Mutating a minibinder against an AraC family transcriptional regulator

Target, an AraC family transcriptional regulator: MDRLSYILDQLNVNAGVFFRGQLCGLASFEEEGTGYIHVLRSGVLDIMEANREKLTLSEPTMIFSVRSQPHQLFGANREGAEMICASIKFQTGSRNPVLDALPDSVVLPLSSVQGLGSFVDVLFAEAEAAQEGRDAVMNRLVEVIFVNVLRHVVSDGETPKGLLSALADRQLSKVLSCIDSNLNGDLSVDRLAEVATMSRSTFIQHFKNILGLAPGEYVQNTRIAAAKKLILKDKPMSIICFEVGYEDASGFSRAFKKNTGMTPREWKKLNTTAAEAVSASVAEKAHVA

Starting minibinder, 83 residues: MRVFKFRFDDYDDMFSFGDDLIDFLREQGSYGENGNFILHRSMTSDGPYFVELYTDDDDFDIDDFDYSDFDLDDDYEEYEIED

The predicted pose of the binder on its target:
């Protein structure tokens, strides 16, 4: 089994189409934590998300996010935007290194990815045909489209090199799984080397050769990523610090600032303000001049 | 700016209502390039679902639109938003 197929088997992807048709006016996607795909076939689509410039799409385009954030879609009142929208759910544990390595959102013109346009054409043809089993077929087609998105993102160099190699490596896959399931536990280099069934020096060298960074650096990056998710859930900072494996708030704050350039509290305030800006943008769009 | 907010328990009813409202506004010449209306629909996977109609048209009367075929969960809300 090739490395990407092995990883996809572990993700156990499930798609659910929830919209097909002409999108006229404004629509809000408020669900958090679930992945999504929005496919624009024709028309003009505006995408609004907090702390980001409005994105206007006027050609057939696919938008993928592995973890949803609140956002709005706008289709012109007269013509609308021909869309299919689907949720993407993963039946892995709370953490998966492949998903964490992906960009927050991926915007792909259909013409920029070999074969993607053909799968989208089949998806829209199925939506129009209205045959028995349509929803099941559409959901499977979205899953195939997702596989092609992953294939593109991995080959385009947007993920750490060697992540697929590490996940396919019998010993390193155990280490990555251990990190994911024990984030607040003992993730010392000695402990991880034991999980890998290697000496300390062999483990460090092998981990670096495959992943391109030291094991301790990988653990810190993973802990900070997890902390961001908990901050957005409005958990107290003392709770967050402990849940992601830091002994005290000062060590946590230092690591967070080193990784992100700002303290956890500054980061939270910026991201809360971003959510308020998205709400104001929706109100502005409602004022048609 | 005036806002009319309608609540639905059924996703398909919410979308059908929005489409019918758009068609009504188009027949009035009010929706499109020169229209003063924005329709907003929620896309959550679980209810409740909402249709919101935004307008600067002080003369617009939502009761001119026949929505008697829809089983609304509650009466609509009308309120104003500052610019």
């Amino acid at each position: 089994m090739d490395r990407l197929s092995y990883i996809l088997d572990q993700l156990n992807v499930n798609a659910g189409v929830f919209f097909r048709g002409q999108l006229c006016g404004l629509a809000s996607f408020e669900e958090e934590g679930t992945g999504y795909i929005h496919v624009l076939r024709s028309g003009v689509l505006d995408i609004m998300e907090a702390n980001r410039e409005k994105l206007t799409l006027s050609e057939p385009t696919m938008i993928f996010s592995v973890r949803s954030q609140p956002h709005q879609l706008f289709g012109a009142n007269r013509e609308g935007a021909e869309m299919i929208c689907a949720s993407i759910k993963f039946q892995t544990g709370s953490r998966n290194p492949v998903l964490d390595a992906l960009p927050d959102s991926v915007v792909l013109p259909l013409s920029s990815v070999q074969g993607l346009g053909s799968f989208v054409d089949v998806l829209f043809a199925e939506a129009e045909a209205a045959q028995e089993g349509r929803d099941a077929v559409m959901n499977r087609l979205v899953e195939v489209i997702f596989v092609n998105v992953l294939r593109h993102v991995v080959s385009d160099g947007e993920t750490p090199k060697g992540l697929l190699s590490a996940l396919a490596d019998r010993q390193l896959s155990k280490v990555l799984s251990c990190i994911d399931s024990n984030l607040n536990g003992d993730l010392s280099v000695d402990r991880l080397a034991e999980v890998a069934t290697m000496s300390r020096s062999t483990f460090i060298q092998h981990f670096k050769n495959i992943l391109g960074l030291a094991p301790g650096e990988y653990v810190q990056n993973t802990r900070i990523a997890a902390a961001k998710k908990l901050i957005l859930k409005d958990k107290p900072m003392s709770i967050i610090c402990f849940e992601v494996g830091y002994e005290d708030a000062s060590g946590f704050s230092r690591a967070f600032k080193k990784n992100t350039g700002m303290t956890p509290r500054e980061w939270k305030k910026l991201n809360t303000t971003a959510a308020e800006a998205v709400s104001a943008s929706v109100a502005e769009k409602a004022h048609v001049a | 700016m005036r806002v009319f907010k309608f609540r639905f328990d059924d996703y398909d009813d919410m979308f059908s209502f929005g489409d019918d409202l758009i068609d009504f506004l188009r027949e009035q010449g009010s929706y499109g390039e020169n229209g003063n209306f924005i329709l907003h629909r929620s896309m959550t996977s679980d209810g409740p679902y909402f249709v919101e109609l935004y307008t600067d048209d002080d003369d617009f009367d939502i009761d001119d639109f026949d929505y008697s075929d829809f089983d609304l969960d509650d009466d609509y809300e009308e309120y104003e938003i500052e610019d």

The site centred on the target strand running from G25 to F29. The binder's second strand paired with it through the backbones of L39, R41 and M43. The binder's first helix reached target F18, F19, N77 and R78, while binder M1 and I38 rested against A286 near the target's C terminus. All structures and effects on binding described here came from computer predictions, and none was measured.

The first step, G32L in a binder loop, was predicted to be neutral. Glycine had only grazed target N77 and R78, and leucine merely brushed N77, so the added bulk found little to pack against. Elsewhere, binder Y31 lost its hydrogen bond to target N77, binder M43 lost contact with target F29, and binder D46 came near the like-charged target E31. The starting design remained the current lead.

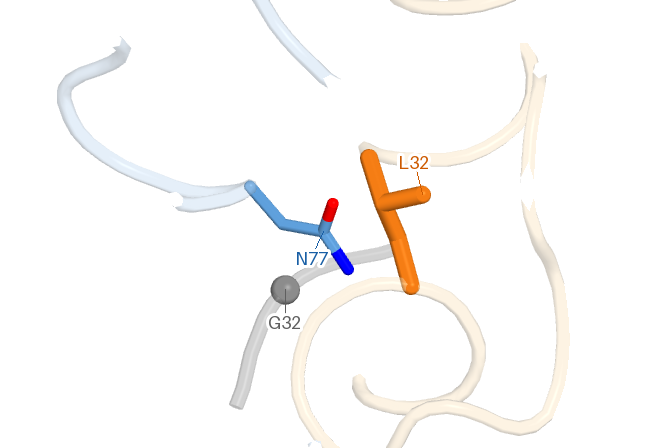
Binder mutation G32L beside target N77, with the old binder overlaid on the new pose, the old side chain in gray, the new one in orange and the target in blue. Dashes in these pictures mark polar contacts in a single prediction; some don't hold up in repeat predictions, and the text doesn't count them.

G35Y came out far behind in the prediction. This loop glycine had made only glancing contact with target V288, and with tyrosine the binder could not be placed reliably. So slight a contact does not explain the loss, though the loop may have needed glycine's small size or backbone freedom.

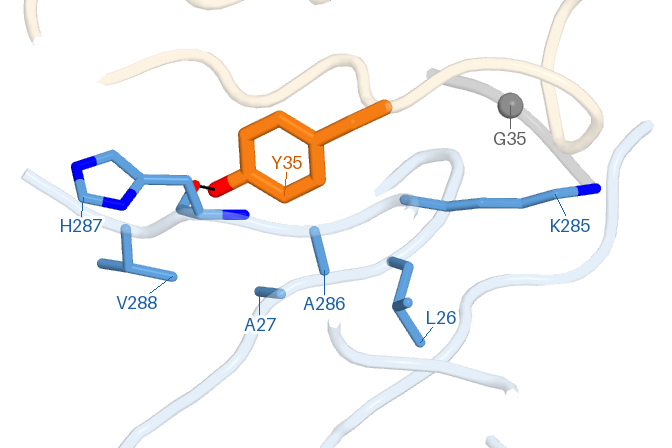
G35Y with target L26, A27 and K285 to V288, the old binder overlaid on the new pose.

On the binder's second strand, M43K was predicted to be strongly deleterious. Methionine had nestled against target F18, F19, A27 and F29 while its backbone paired with S28. The lysine variant had no dependable pose. Lysine is similarly long and flexible, but its charged tip was probably costly to bury among these nonpolar groups.

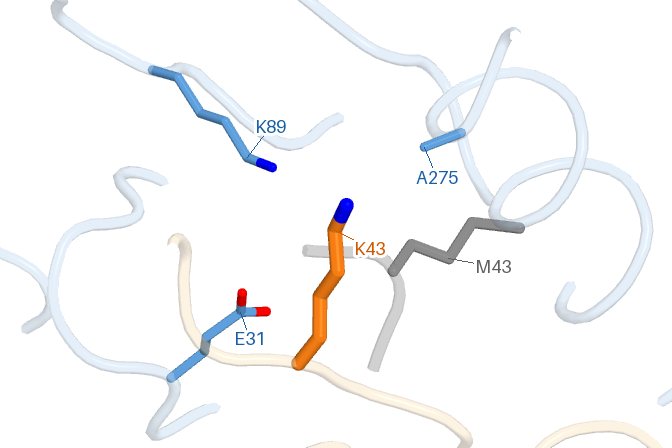
M43K with target E31, K89 and A275, the old binder superimposed on the new pose.

The next step, R41D, fell far behind the current lead in the prediction. Arginine had formed backbone hydrogen bonds with target L26 and S28, and with aspartate the docking became uncertain. Aspartate has the same backbone groups, but it is short, charged and poorly suited to strands, which may have undermined the pairing.

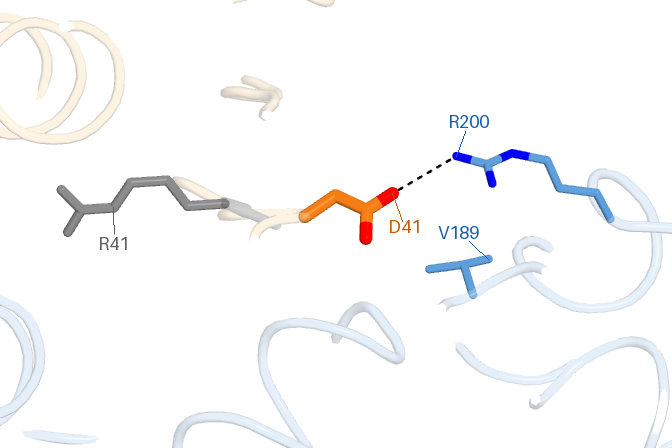
R41D with target V189 and R200, the old binder overlaid on the new pose.

At the same position, R41S was also predicted to be highly deleterious. The pairing with target L26 and S28 again gave way to an unreliable pose. Since serine is neutral, negative charge alone could not account for both results. A shared cause may have been the loss of a large side chain beside the paired strands.

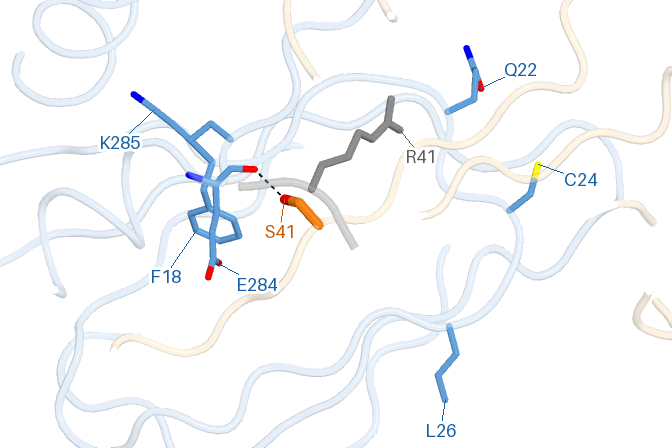
R41S with target F18, Q22, C24, L26, E284 and K285.

With H40W, the design came out far behind in the prediction. Histidine had lain across target L26, A27 and S28 and hydrogen-bonded to S28, whereas tryptophan yielded no trustworthy complex. Its larger ring system perhaps could not fit against the strand while preserving that bond.

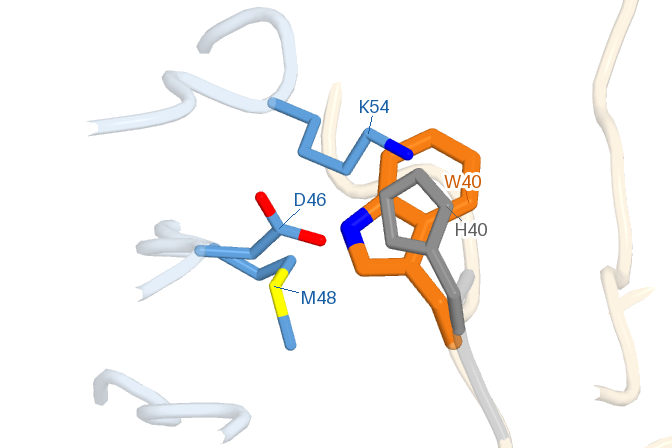
H40W with target D46, M48 and K54, the old binder superimposed on the new pose.

R26E, in the binder's first helix, was predicted to be strongly deleterious. Arginine had hydrogen-bonded to the backbone of target N77 and R78, and the mutant's placement was uncertain. Glutamate is shorter and cannot donate hydrogen bonds to backbone carbonyls when charged, so it likely removed an anchor. The starting design was still the current lead.

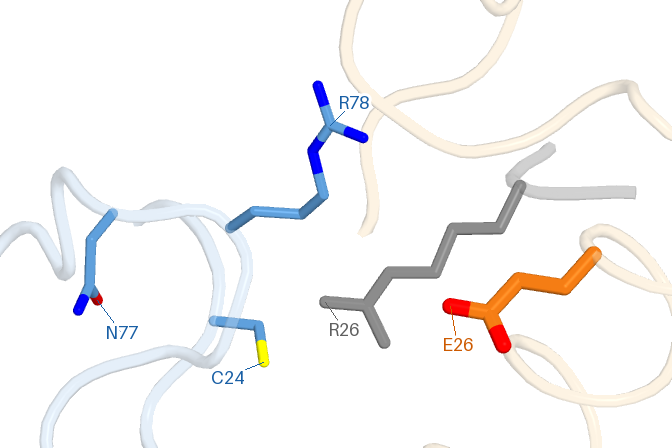
R26E with target C24, N77 and R78.

F15N, in the same helix, came out ahead in the prediction. Phenylalanine had rested against target F19, and asparagine kept that contact. The differences lay nearby: binder Y11 exchanged its hydrogen bond to the backbone of target F18 for one to D135 and gained contact with V17, while binder D12 formed a salt bridge with target R20. The smaller, polar residue may have let the helix settle toward these charged partners. F15N was carried forward in the current lead.

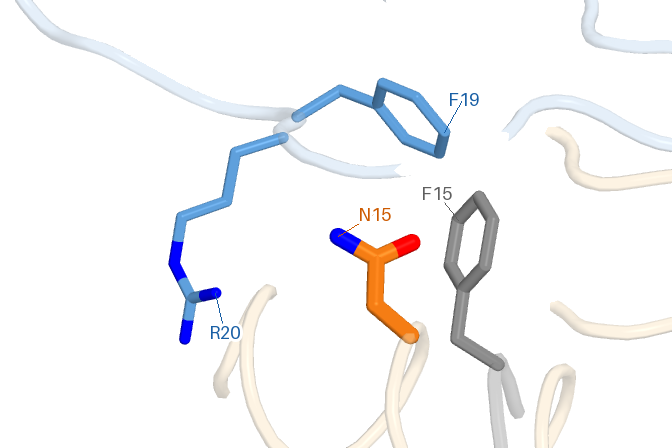
F15N with target F19 and R20.

The following step, L39G, was predicted to be severely deleterious. Leucine had paired with target L26 through its backbone, and the glycine variant had no well-defined binding mode. Glycine's flexibility probably destabilized the binder strand that presented this backbone.

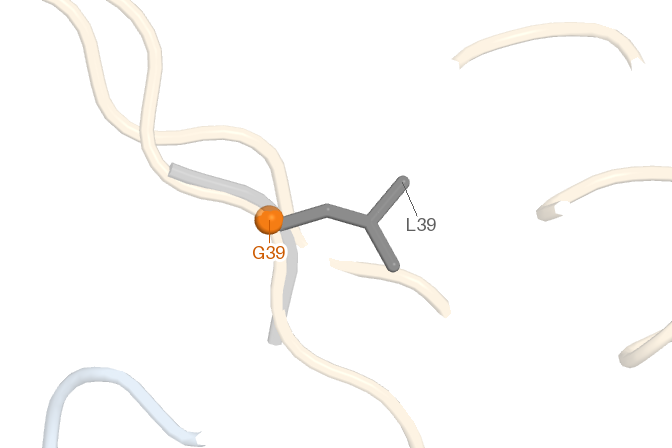
L39G, with the old binder overlaid on the new pose.

R41S was tried again, now alongside F15N, and came out far behind in the prediction. In the current lead, arginine leaned on target F19 and A27 as well as pairing with L26 and S28. Serine once more left the pose unresolved, consistent with a need for enough side chain to cover that nonpolar patch.

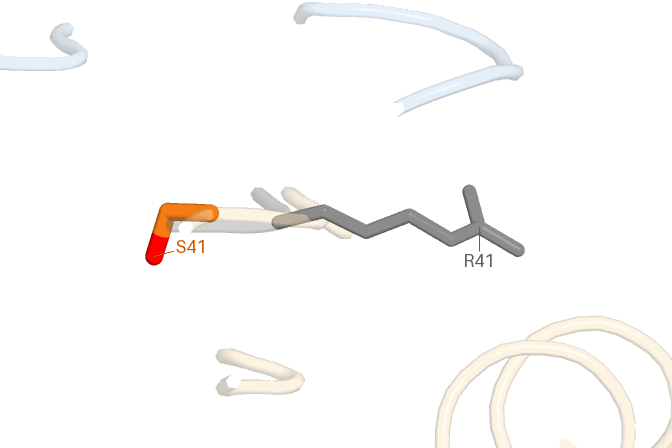
R41S in the F15N background, with the old binder superimposed on the new pose.

The loop mutation Y31N was predicted to be strongly deleterious. In the current lead, tyrosine lay against target C24 and N77, hydrogen-bonding to N77 and to the backbone of C24. No reliable complex emerged with asparagine, which can also form hydrogen bonds but presumably lacked the reach and flat surface to span both residues.

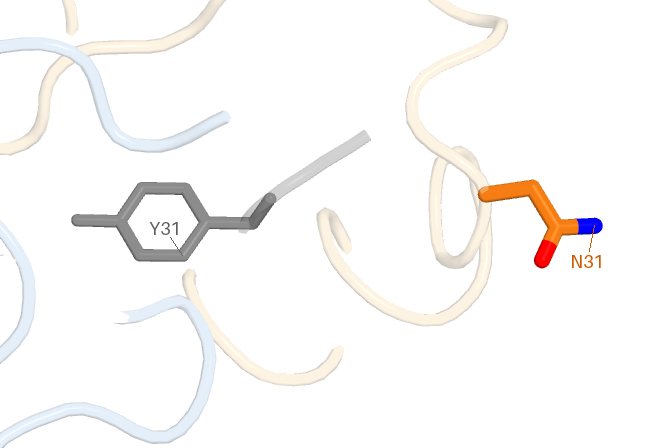
Y31N, with the old binder overlaid on the new pose.

I38L, on the second strand, came out far ahead in the prediction. Isoleucine had contacted target A286 and A289; leucine kept A286 and met G25 in place of A289. The two side chains are equal in size, but leucine branches farther from the backbone, which may have let it fit better between the target's strand and C-terminal helix. I38L joined F15N in the current lead.

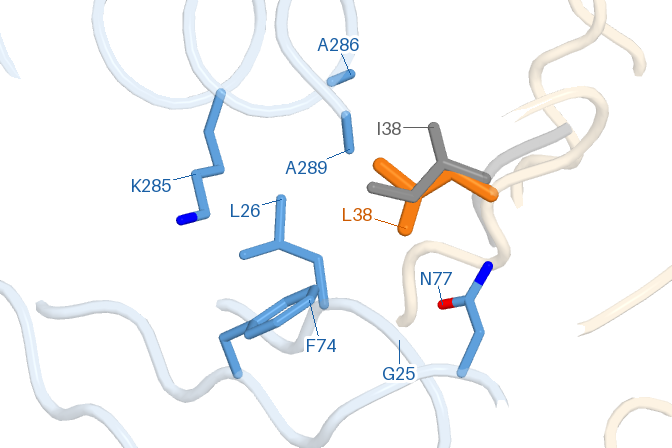
I38L with target G25, L26, F74, N77, K285, A286 and A289.

R41Y was predicted to be beneficial. Tyrosine preserved arginine's backbone pairing with target L26 and S28 and its packing against F19 and A27, and it also reached L23. Elsewhere, binder N15 gained contact with target R20, and binder S16 hydrogen-bonded to it. Binder D12 no longer sat near the like-charged target D135, although binder Y31 lost its hydrogen bond to target N77. Together with the aspartate and serine results, this suggested that position 41 needed bulk and could do without positive charge. R41Y was added to the current lead.

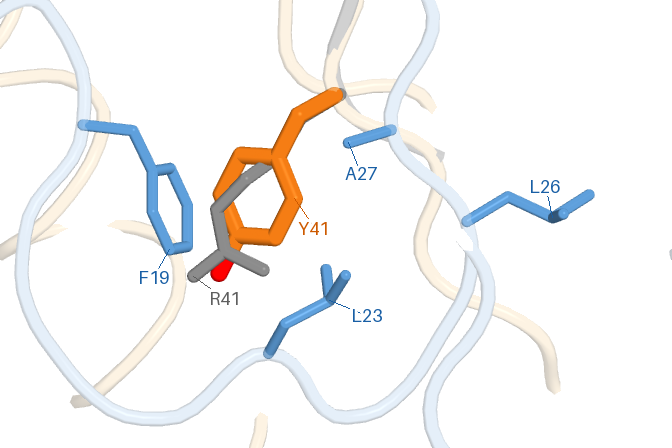
R41Y with target F19, L23, L26 and A27.

M14W, in the first helix, left the design far behind in the prediction. Methionine had only skimmed target F18 and F19, whereas tryptophan packed against F19. Binder I22 and M43 gained contacts with target C24 and F29, respectively. However, binder S16 lost its hydrogen bond to target R20, and binder L38 and H40 lost their respective contacts with target G25 and A27. The bulky ring may have shifted the binder out of a better overall fit, and the mutation was dropped.

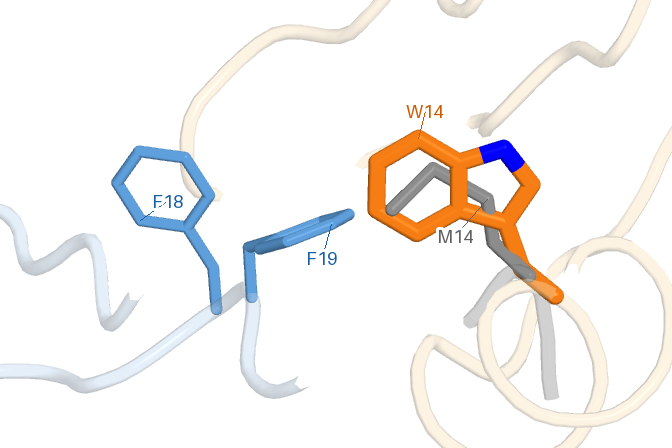
M14W with target F18 and F19.

The best design overall carried F15N, I38L and R41Y, and it came out far ahead of the start in the prediction, with a confidently modelled interface.

Final design: MRVFKFRFDDYDDMNSFGDDLIDFLREQGSYGENGNFLLHYSMTSDGPYFVELYTDDDDFDIDDFDYSDFDLDDDYEEYEIED

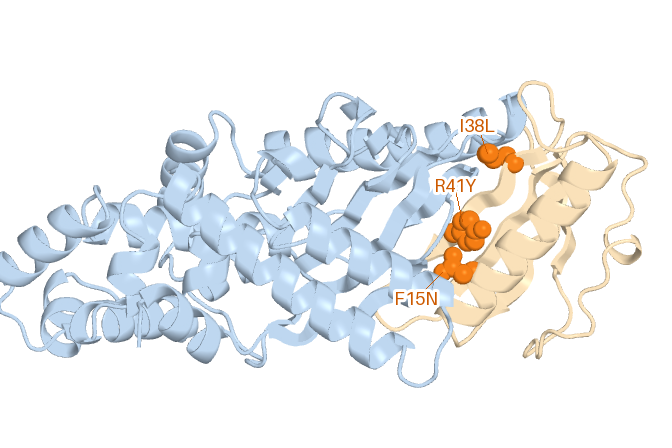
The final complex, with the target in pale blue, the binder in pale orange and the side chains from F15N, I38L and R41Y as orange spheres.

Against this target, the predictions favored a binder strand paired with the backbone of target L26 and S28 and supported by well-fitted side chains. On the binder, that meant leucine at 38, a strand-compatible residue such as leucine at 39, a compact hydrogen-bonding ring at 40, a large residue at 41, with tyrosine the best tried, and nonpolar methionine at 43. Around that strand, they favored binder R26 and Y31 for reaching target N77 and its surroundings, and a small polar residue at 15, accompanied by contacts from binder Y11, D12 and S16 to the target's charged patch around R20. They disfavored short side chains at binder positions 31, 39 and 41, glutamate at 26, lysine at 43, and bulky aromatic replacements at 14, 35 and 40.